Client: The target is an IraD/Gp25-like domain-containing protein from Gammaproteobacteria, possibly just one domain of it. How does our 71-residue minibinder sit on it?

Target: MQGMNNETGKVIDSVSHLKQSIIDIITTPIGSRVMRRDYGCGLFSLIDSPVNATLIAGIRTSVIEALDRYEPRVKVRKVEVNSIESGVISISLEALYLLENRMFTLEDLKVEQR

Starting design: NNAGNYFSGLEVAYMANQYAKLLRTEEDKEKLKEVAREYFAEHKNSQGEITVDEFTELIRLMRRTVRRLQQ

The two are predicted to dock like this:
């Protein structure tokens, strides 16, 4: 049974839960969870690095690693870094929900370090 | 062609280097990097790139290789 989006009254499909999981994983620095020190994404150690092709490589790698480890329900098909400005990284993703064989996207996912 | 669905040799080298840091000896680091280079050479397309799926497979191979070399 699918959940319902309280704000719109529409039926929330399983993709909304996947998006929330993905957002949580990518926006959680590794080491920040007391009972799950390995949970999260490694891109936060990169935020203050000079902007160049190596940084782009590191961000994309970190996202793939995190999702492969912590979100097994999806297969990532695309990772783009849209922009890197003032300590904020914008990422877009395309992924396949394996159980339903259904493509979905996350656009303009913003990640920043406090 | 370098849209977000492909990974270059630069990105493969970066990722392999991060896994190599988990190993103690230069010999083991080089063994791991060789595994990555062999995978990339076998799977790269005519543009010298691999897919996200292949890159994810390579990440899994790197994890297994680190475990093997740490034994």
């Amino acid at each position: 049974m699918q959940g319902m989006n309280n704000e719109t009254g529409k039926v929330i499909d399983s993709v909304s839960h996947l998006k929330q999981s993905i957002i949580d994983i990518i926006t959680t620095p590794i080491g920040s969870r007391v009972m799950r020190r390995d949970y999260g994404c490694g891109l936060f150690s990169l935020i203050d690095s000079p902007v160049n092709a190596t940084l782009i490589a590191g961000i994309r790698t970190s996202v793939i690693e995190a999702l492969d480890r912590y979100e097994p329900r999806v297969k990532v098909r695309k990772v783009e870094v849209n922009s890197i400005e003032s300590g904020v990284i914008s990422i877009s993703l395309e992924a396949l929900y394996l159980l339903e064989n259904r493509m979905f996207t996350l656009e303009d996912l913003k990640v920043e370090q406090r | 062609n370098n849209a977000g669905n492909y990974f270059s040799g630069l990105e493969v080298a970066y990722m392999a280097n991060q896994y190599a840091k988990l190993l103690r000896t230069e010999e083991d680091k080089e063994k791991l990097k060789e595994v990555a280079r062999e995978y990339f050479a076998e799977h790269k397309n005519s543009q010298g790139e691999i897919t996200v799926d292949e890159f994810t497979e390579l990440i899994r191979l790197m994890r297994r290789t680190v475990r093997r070399l740490q034994q």

Consultant: All structures and outcomes here are computed, not measured. The binder's opening loop forms backbone hydrogen bonds with target R60 and V79. Its first helix lies along the target helix from A53 to E65, with binder E11 forming a salt bridge to target R60. Its third helix packs around target I64 and the neighbouring strand, while binder R60 and R63 pair with target D68. Each variant is compared with the template, the best design so far.

Client: Would Y14M, in the first helix, be a gain or a loss for binding?

Consultant: Neither, by prediction, so the template stays. Tyrosine covers target T54, A57, G58 and T61, whereas methionine keeps only T54. Binder V52 picks up target I64, which may compensate.

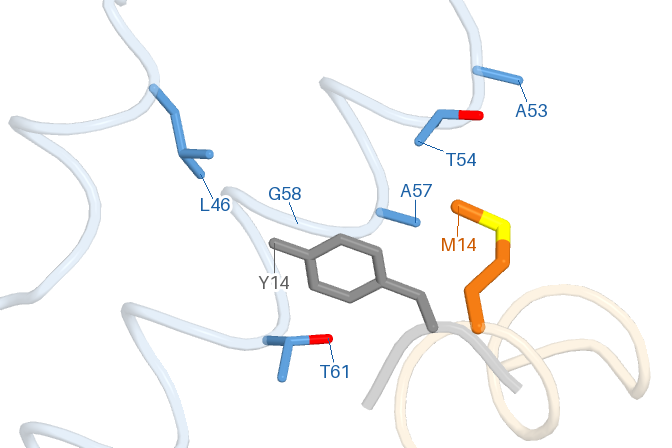
Y14M near target T54, A57, G58 and T61, with the old side chain gray, the new one orange and target residues blue. Each close-up shows one of several predicted models, with close polar atoms joined by dashes; only those that persist from model to model count as bonds in the text.

Client: What is your verdict on F7A, in the opening loop: help, hindrance or neither?

Consultant: A predicted help, and it enters the template. Phenylalanine rests against target R60 and I64, while alanine only grazes that arginine. Binder F55 now reaches I64, so removing the ring may let the third helix settle in.

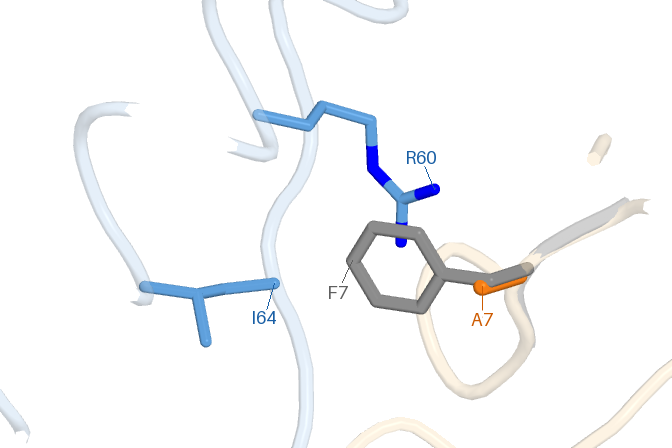
F7A beside target R60 and I64.

Client: Label L10A, in the first helix, as gain, loss or neutral for binding.

Consultant: Neutral, as modelled, and it is not kept. Leucine's contact with target A53 disappears, and binder Y14 leaves target T61. Both contacts seem dispensable in this template.

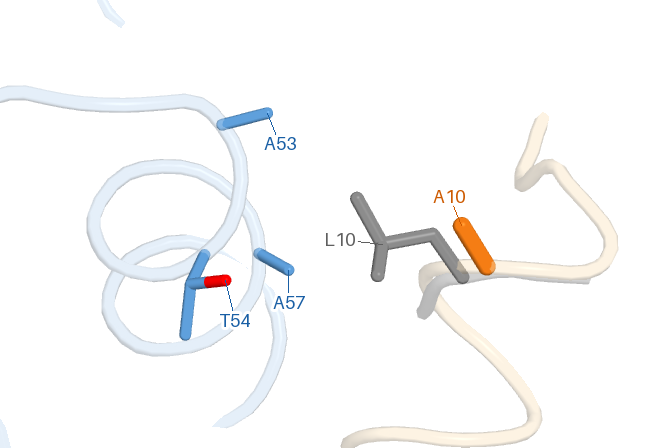
L10A facing target A53, T54 and A57.

Client: Is L10M predicted to bind more strongly?

Consultant: No, it appears comparable, so leucine stays. Methionine touches target A57 as well as A53, while binder Y14 again loses target T61. Extra nonpolar reach brings no evident net benefit.

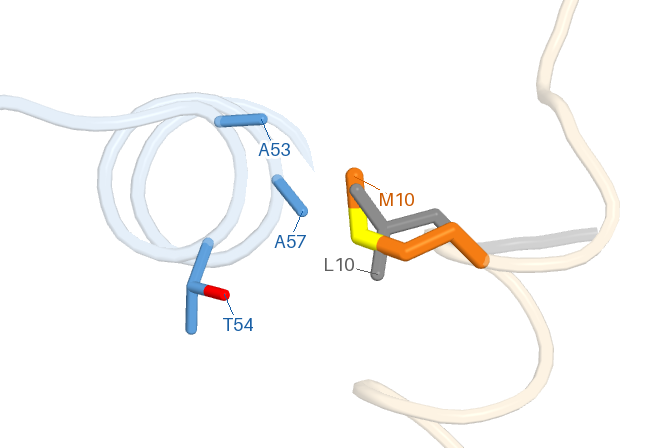
L10M facing target A53, T54 and A57.

Client: Is the interaction likely to be reinforced by I59K, in the third helix?

Consultant: No, it is predicted to be severely undermined. Isoleucine nestles against target I64 and E65; with lysine, the binder cannot be placed reliably. Although target acids are nearby, the likely problem is burying a charge where nonpolar packing is needed.

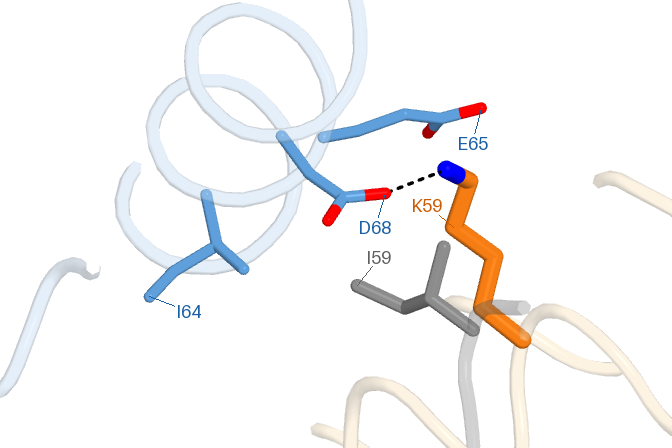
I59K near target I64, E65 and D68.

Client: How does N5R, in the opening loop, affect recognition of the target?

Consultant: Predicted recognition improves, and R5 joins A7 in the template. Asparagine simply lies against target K78. Arginine keeps that contact and adds a salt bridge to target E94, which apparently outweighs having its positive charge close to K78.

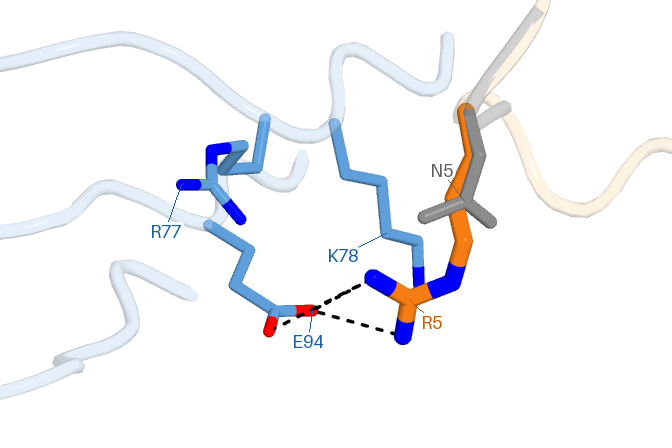
N5R beside target R77, K78 and E94.

Client: Would T56K, in the third helix, be a gain or a loss?

Consultant: A predicted loss. Threonine sits against target D68, and lysine does too, without forming a salt bridge. It also reaches target I64, which binder I59 then loses. The longer chain may be crowding out a better nonpolar partner.

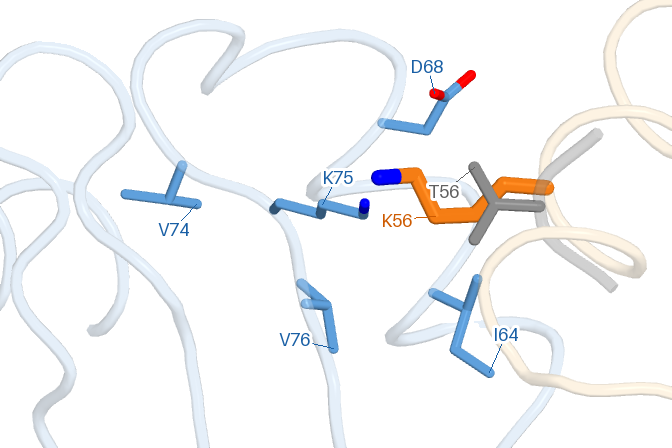
T56K among target I64, D68, K75 and V76.

Client: And your verdict on A41E, in the second helix?

Consultant: A help, according to the prediction, so it is carried forward. Neither alanine nor glutamate makes steady contact with the target. Binder Y14 gains target L46, but the contacts do not explain how this remote mutation helps.

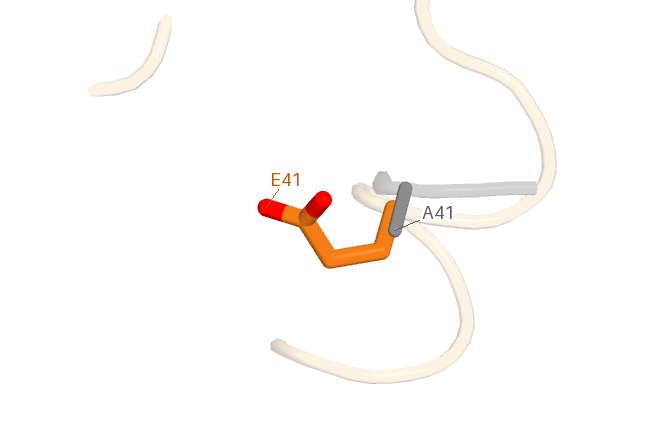
A41E, with no target residue close enough to be drawn.

Client: Label F55I, in the third helix: gain, loss or neutral?

Consultant: Neutral in the prediction, and phenylalanine stays. The ring touches target T61 and I64, while isoleucine retains just I64. Nonpolar contact with I64 may be enough, with no need for an aromatic ring.

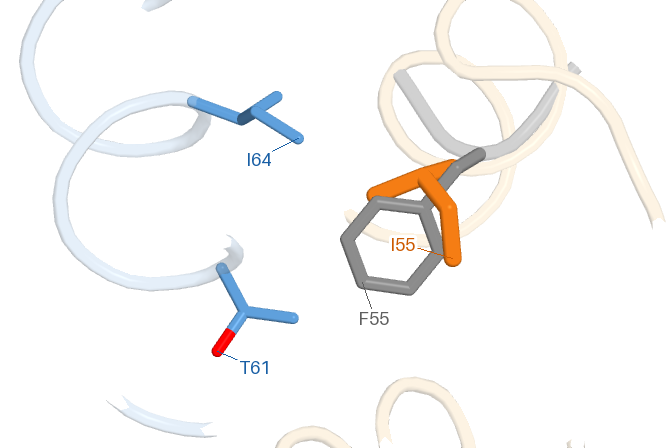
F55I beside target T61 and I64.

Client: Is E11R, in the first helix, predicted to bind more strongly?

Consultant: No, it appears to bind far more weakly, and no dependable binding arrangement emerges. Glutamate lies against target A57 and pairs with target R60. Arginine removes the acid from that pair and would presumably repel its former partner.

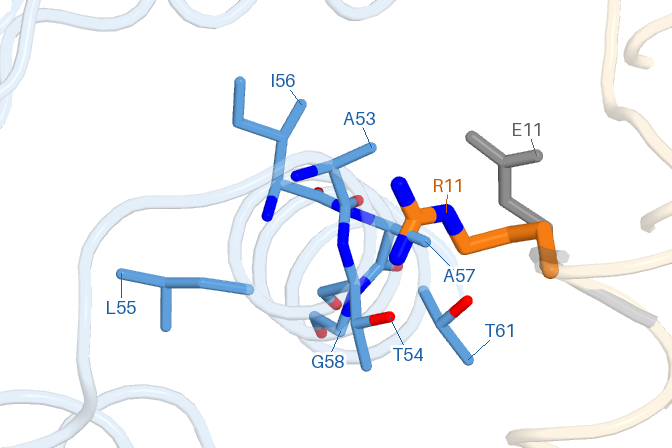
E11R laid onto the earlier design's pose, near target T54, A57, G58 and T61.

Client: Is L10I likely to reinforce the interaction?

Consultant: No, the prediction has it undermined. Leucine packs against target A53, but isoleucine only brushes A53 and A57, and binder Y14 shifts from target L46 to T54 and A57. Since alanine is tolerated in an earlier template, lost contact alone is a poor explanation. Isoleucine's branching near the backbone may fit this helix awkwardly.

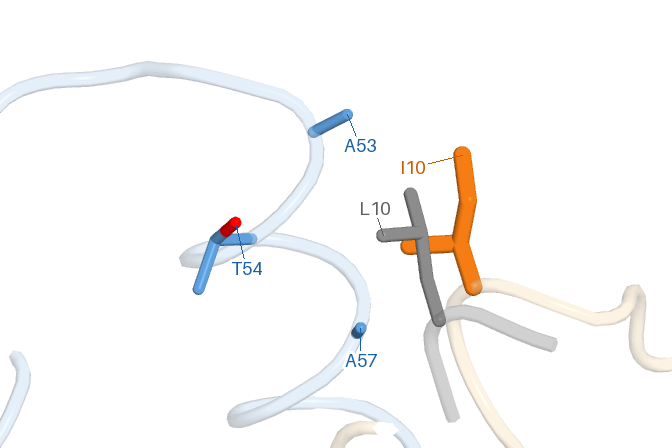
L10I facing target A53, T54 and A57.

Client: What does R5K do to recognition?

Consultant: Predicted recognition suffers. Lysine keeps the contact with target K78 but loses the salt bridge to E94, and binder Y14 again trades target L46 for T54 and A57. Positive charge alone seems insufficient; arginine's longer reach and broad, hydrogen-bonding tip probably matter.

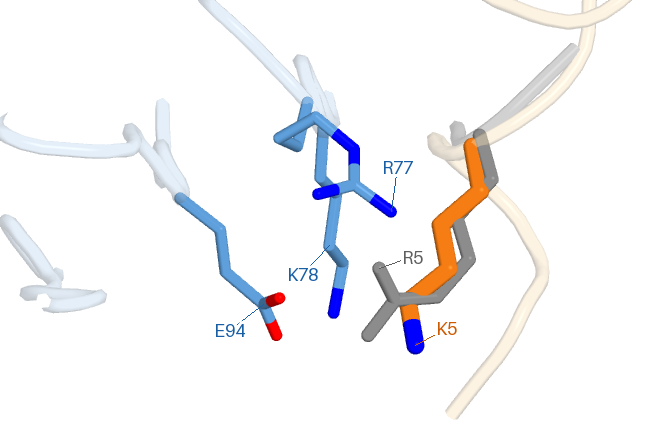
R5K beside target R77, K78 and E94.

Client: Would R63M, in the third helix, be a gain or a loss?

Consultant: A large predicted loss. Arginine hydrogen-bonds to the backbone of target E65, pairs with D68 and lies against R69 despite their like charges. Methionine merely touches E65, and the binder docks differently. Those polar bonds probably help fix its orientation.

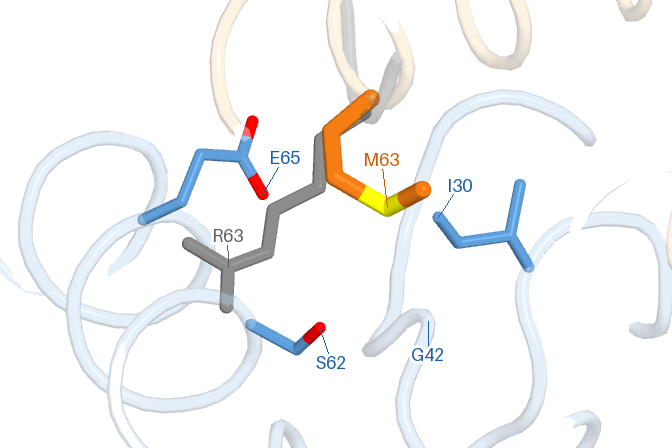
R63M with the old binder laid onto the new pose, near target I30, G42, S62 and E65.

Client: Your verdict on Y14F: help, hindrance or neither?

Consultant: Neither, really, as computed, so tyrosine remains. Both rings cover target L46, G58 and T61, which suggests that the hydroxyl contributes little.

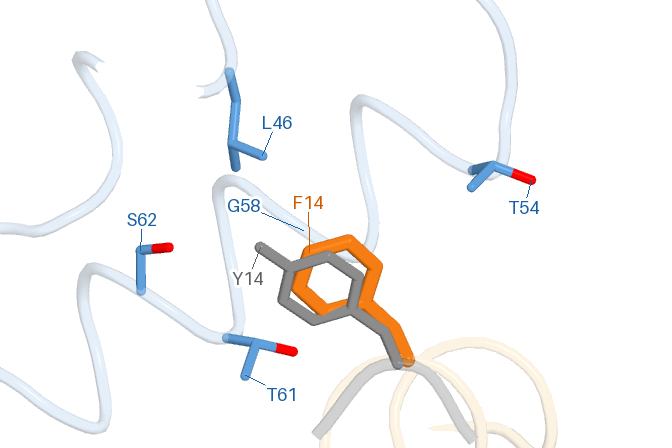
Y14F against target L46, G58 and T61.

Client: How would you label Y14T?

Consultant: A predicted loss. Threonine gives up tyrosine's contacts and touches only target A57. Binder L10 loses target A53 and binder Y19 loses its packing on target E65, though binder T56 gains target I64. With methionine and phenylalanine both tolerated, the position seems to want a sizeable, largely nonpolar side chain.

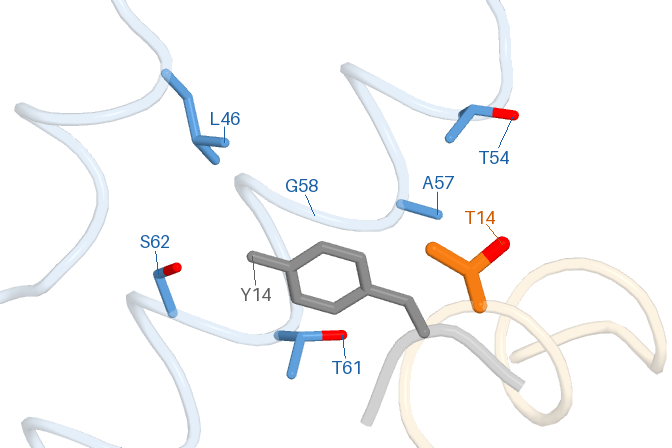
Y14T near target L46, A57, G58 and T61.

Client: Is A3E, in the opening loop, predicted to bind more strongly?

Consultant: No, it appears to bind more weakly. Alanine just skims target K78 and E80. Glutamate brings its negative charge close to E80, a plausible source of repulsion. Binder Y14 also moves from target L46 to T54.

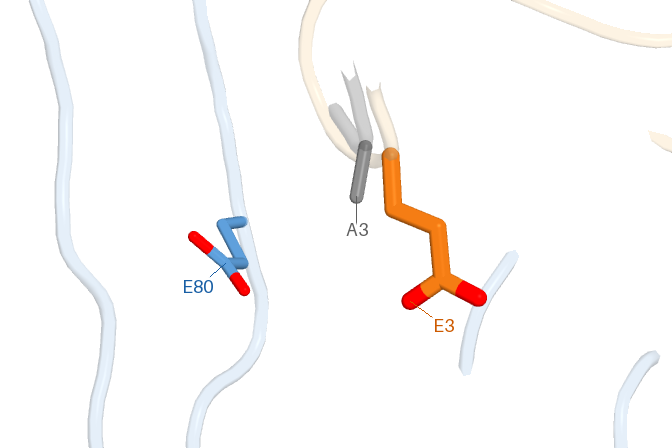
A3E beside target E80.

Client: Is the interaction likely to be reinforced by E11Y?

Consultant: No, it is predicted to be greatly undermined, leaving the binder's placement uncertain. Tyrosine cannot replace glutamate's salt bridge to target R60, and its ring may crowd A57. Taken with E11R, this suggests that losing the acid is costly even without a charge reversal.

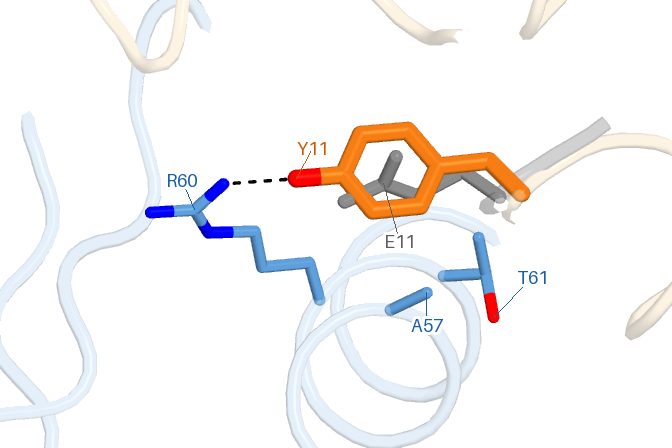
E11Y near target A57, R60 and T61.

Client: How does R5D affect recognition?

Consultant: Predicted recognition suffers heavily. Aspartate still touches target K78, but the bridge to E94 is gone, and binder Y14 swaps target L46 for T54 and A57. Lysine gives the same contacts at a smaller cost, so the extra penalty may come from placing an acid near the target's acidic residues.

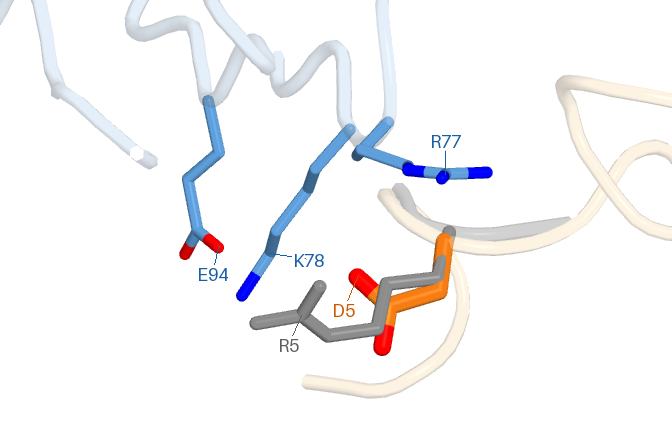
R5D beside target R77, K78 and E94.

Client: Which design comes out best overall?

Consultant: The one carrying F7A, N5R and A41E. It is predicted to bind far better than the start, with a confidently modelled interface.

Final design: NNAGRYASGLEVAYMANQYAKLLRTEEDKEKLKEVAREYFEEHKNSQGEITVDEFTELIRLMRRTVRRLQQ

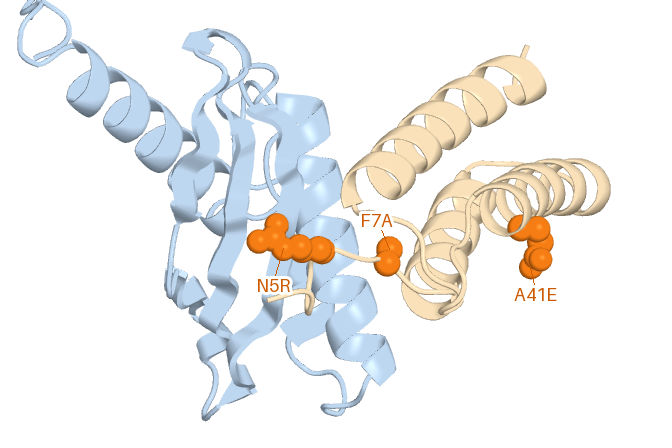
The whole final complex, with the target pale blue, the binder pale orange and side chains that differ from the start as orange spheres.

Client: What does this target want from a binder?

Consultant: The predictions favor nonpolar packing around target T61 and I64, flanked by well-placed charges. On the binder, that means glutamate at 11 for target R60, arginine at 63 for target D68 and the E65 backbone, and arginine at 5 for target E94. The loop's backbone bonds to target R60 and V79 persist in the final design.

For packing, they favor isoleucine at binder position 59, phenylalanine or isoleucine at 55, and a large side chain such as tyrosine or phenylalanine at 14. Small alanine is preferred to phenylalanine at 7, while 10 accepts leucine, alanine or methionine. Glutamate at 41 is favored for reasons that remain unclear.

They argue most strongly against replacing binder E11 or R63, or putting lysine at 59 or aspartate at 5. Lysine at 5 or 56, glutamate at 3, isoleucine at 10 and threonine at 14 carry smaller but clear predicted costs.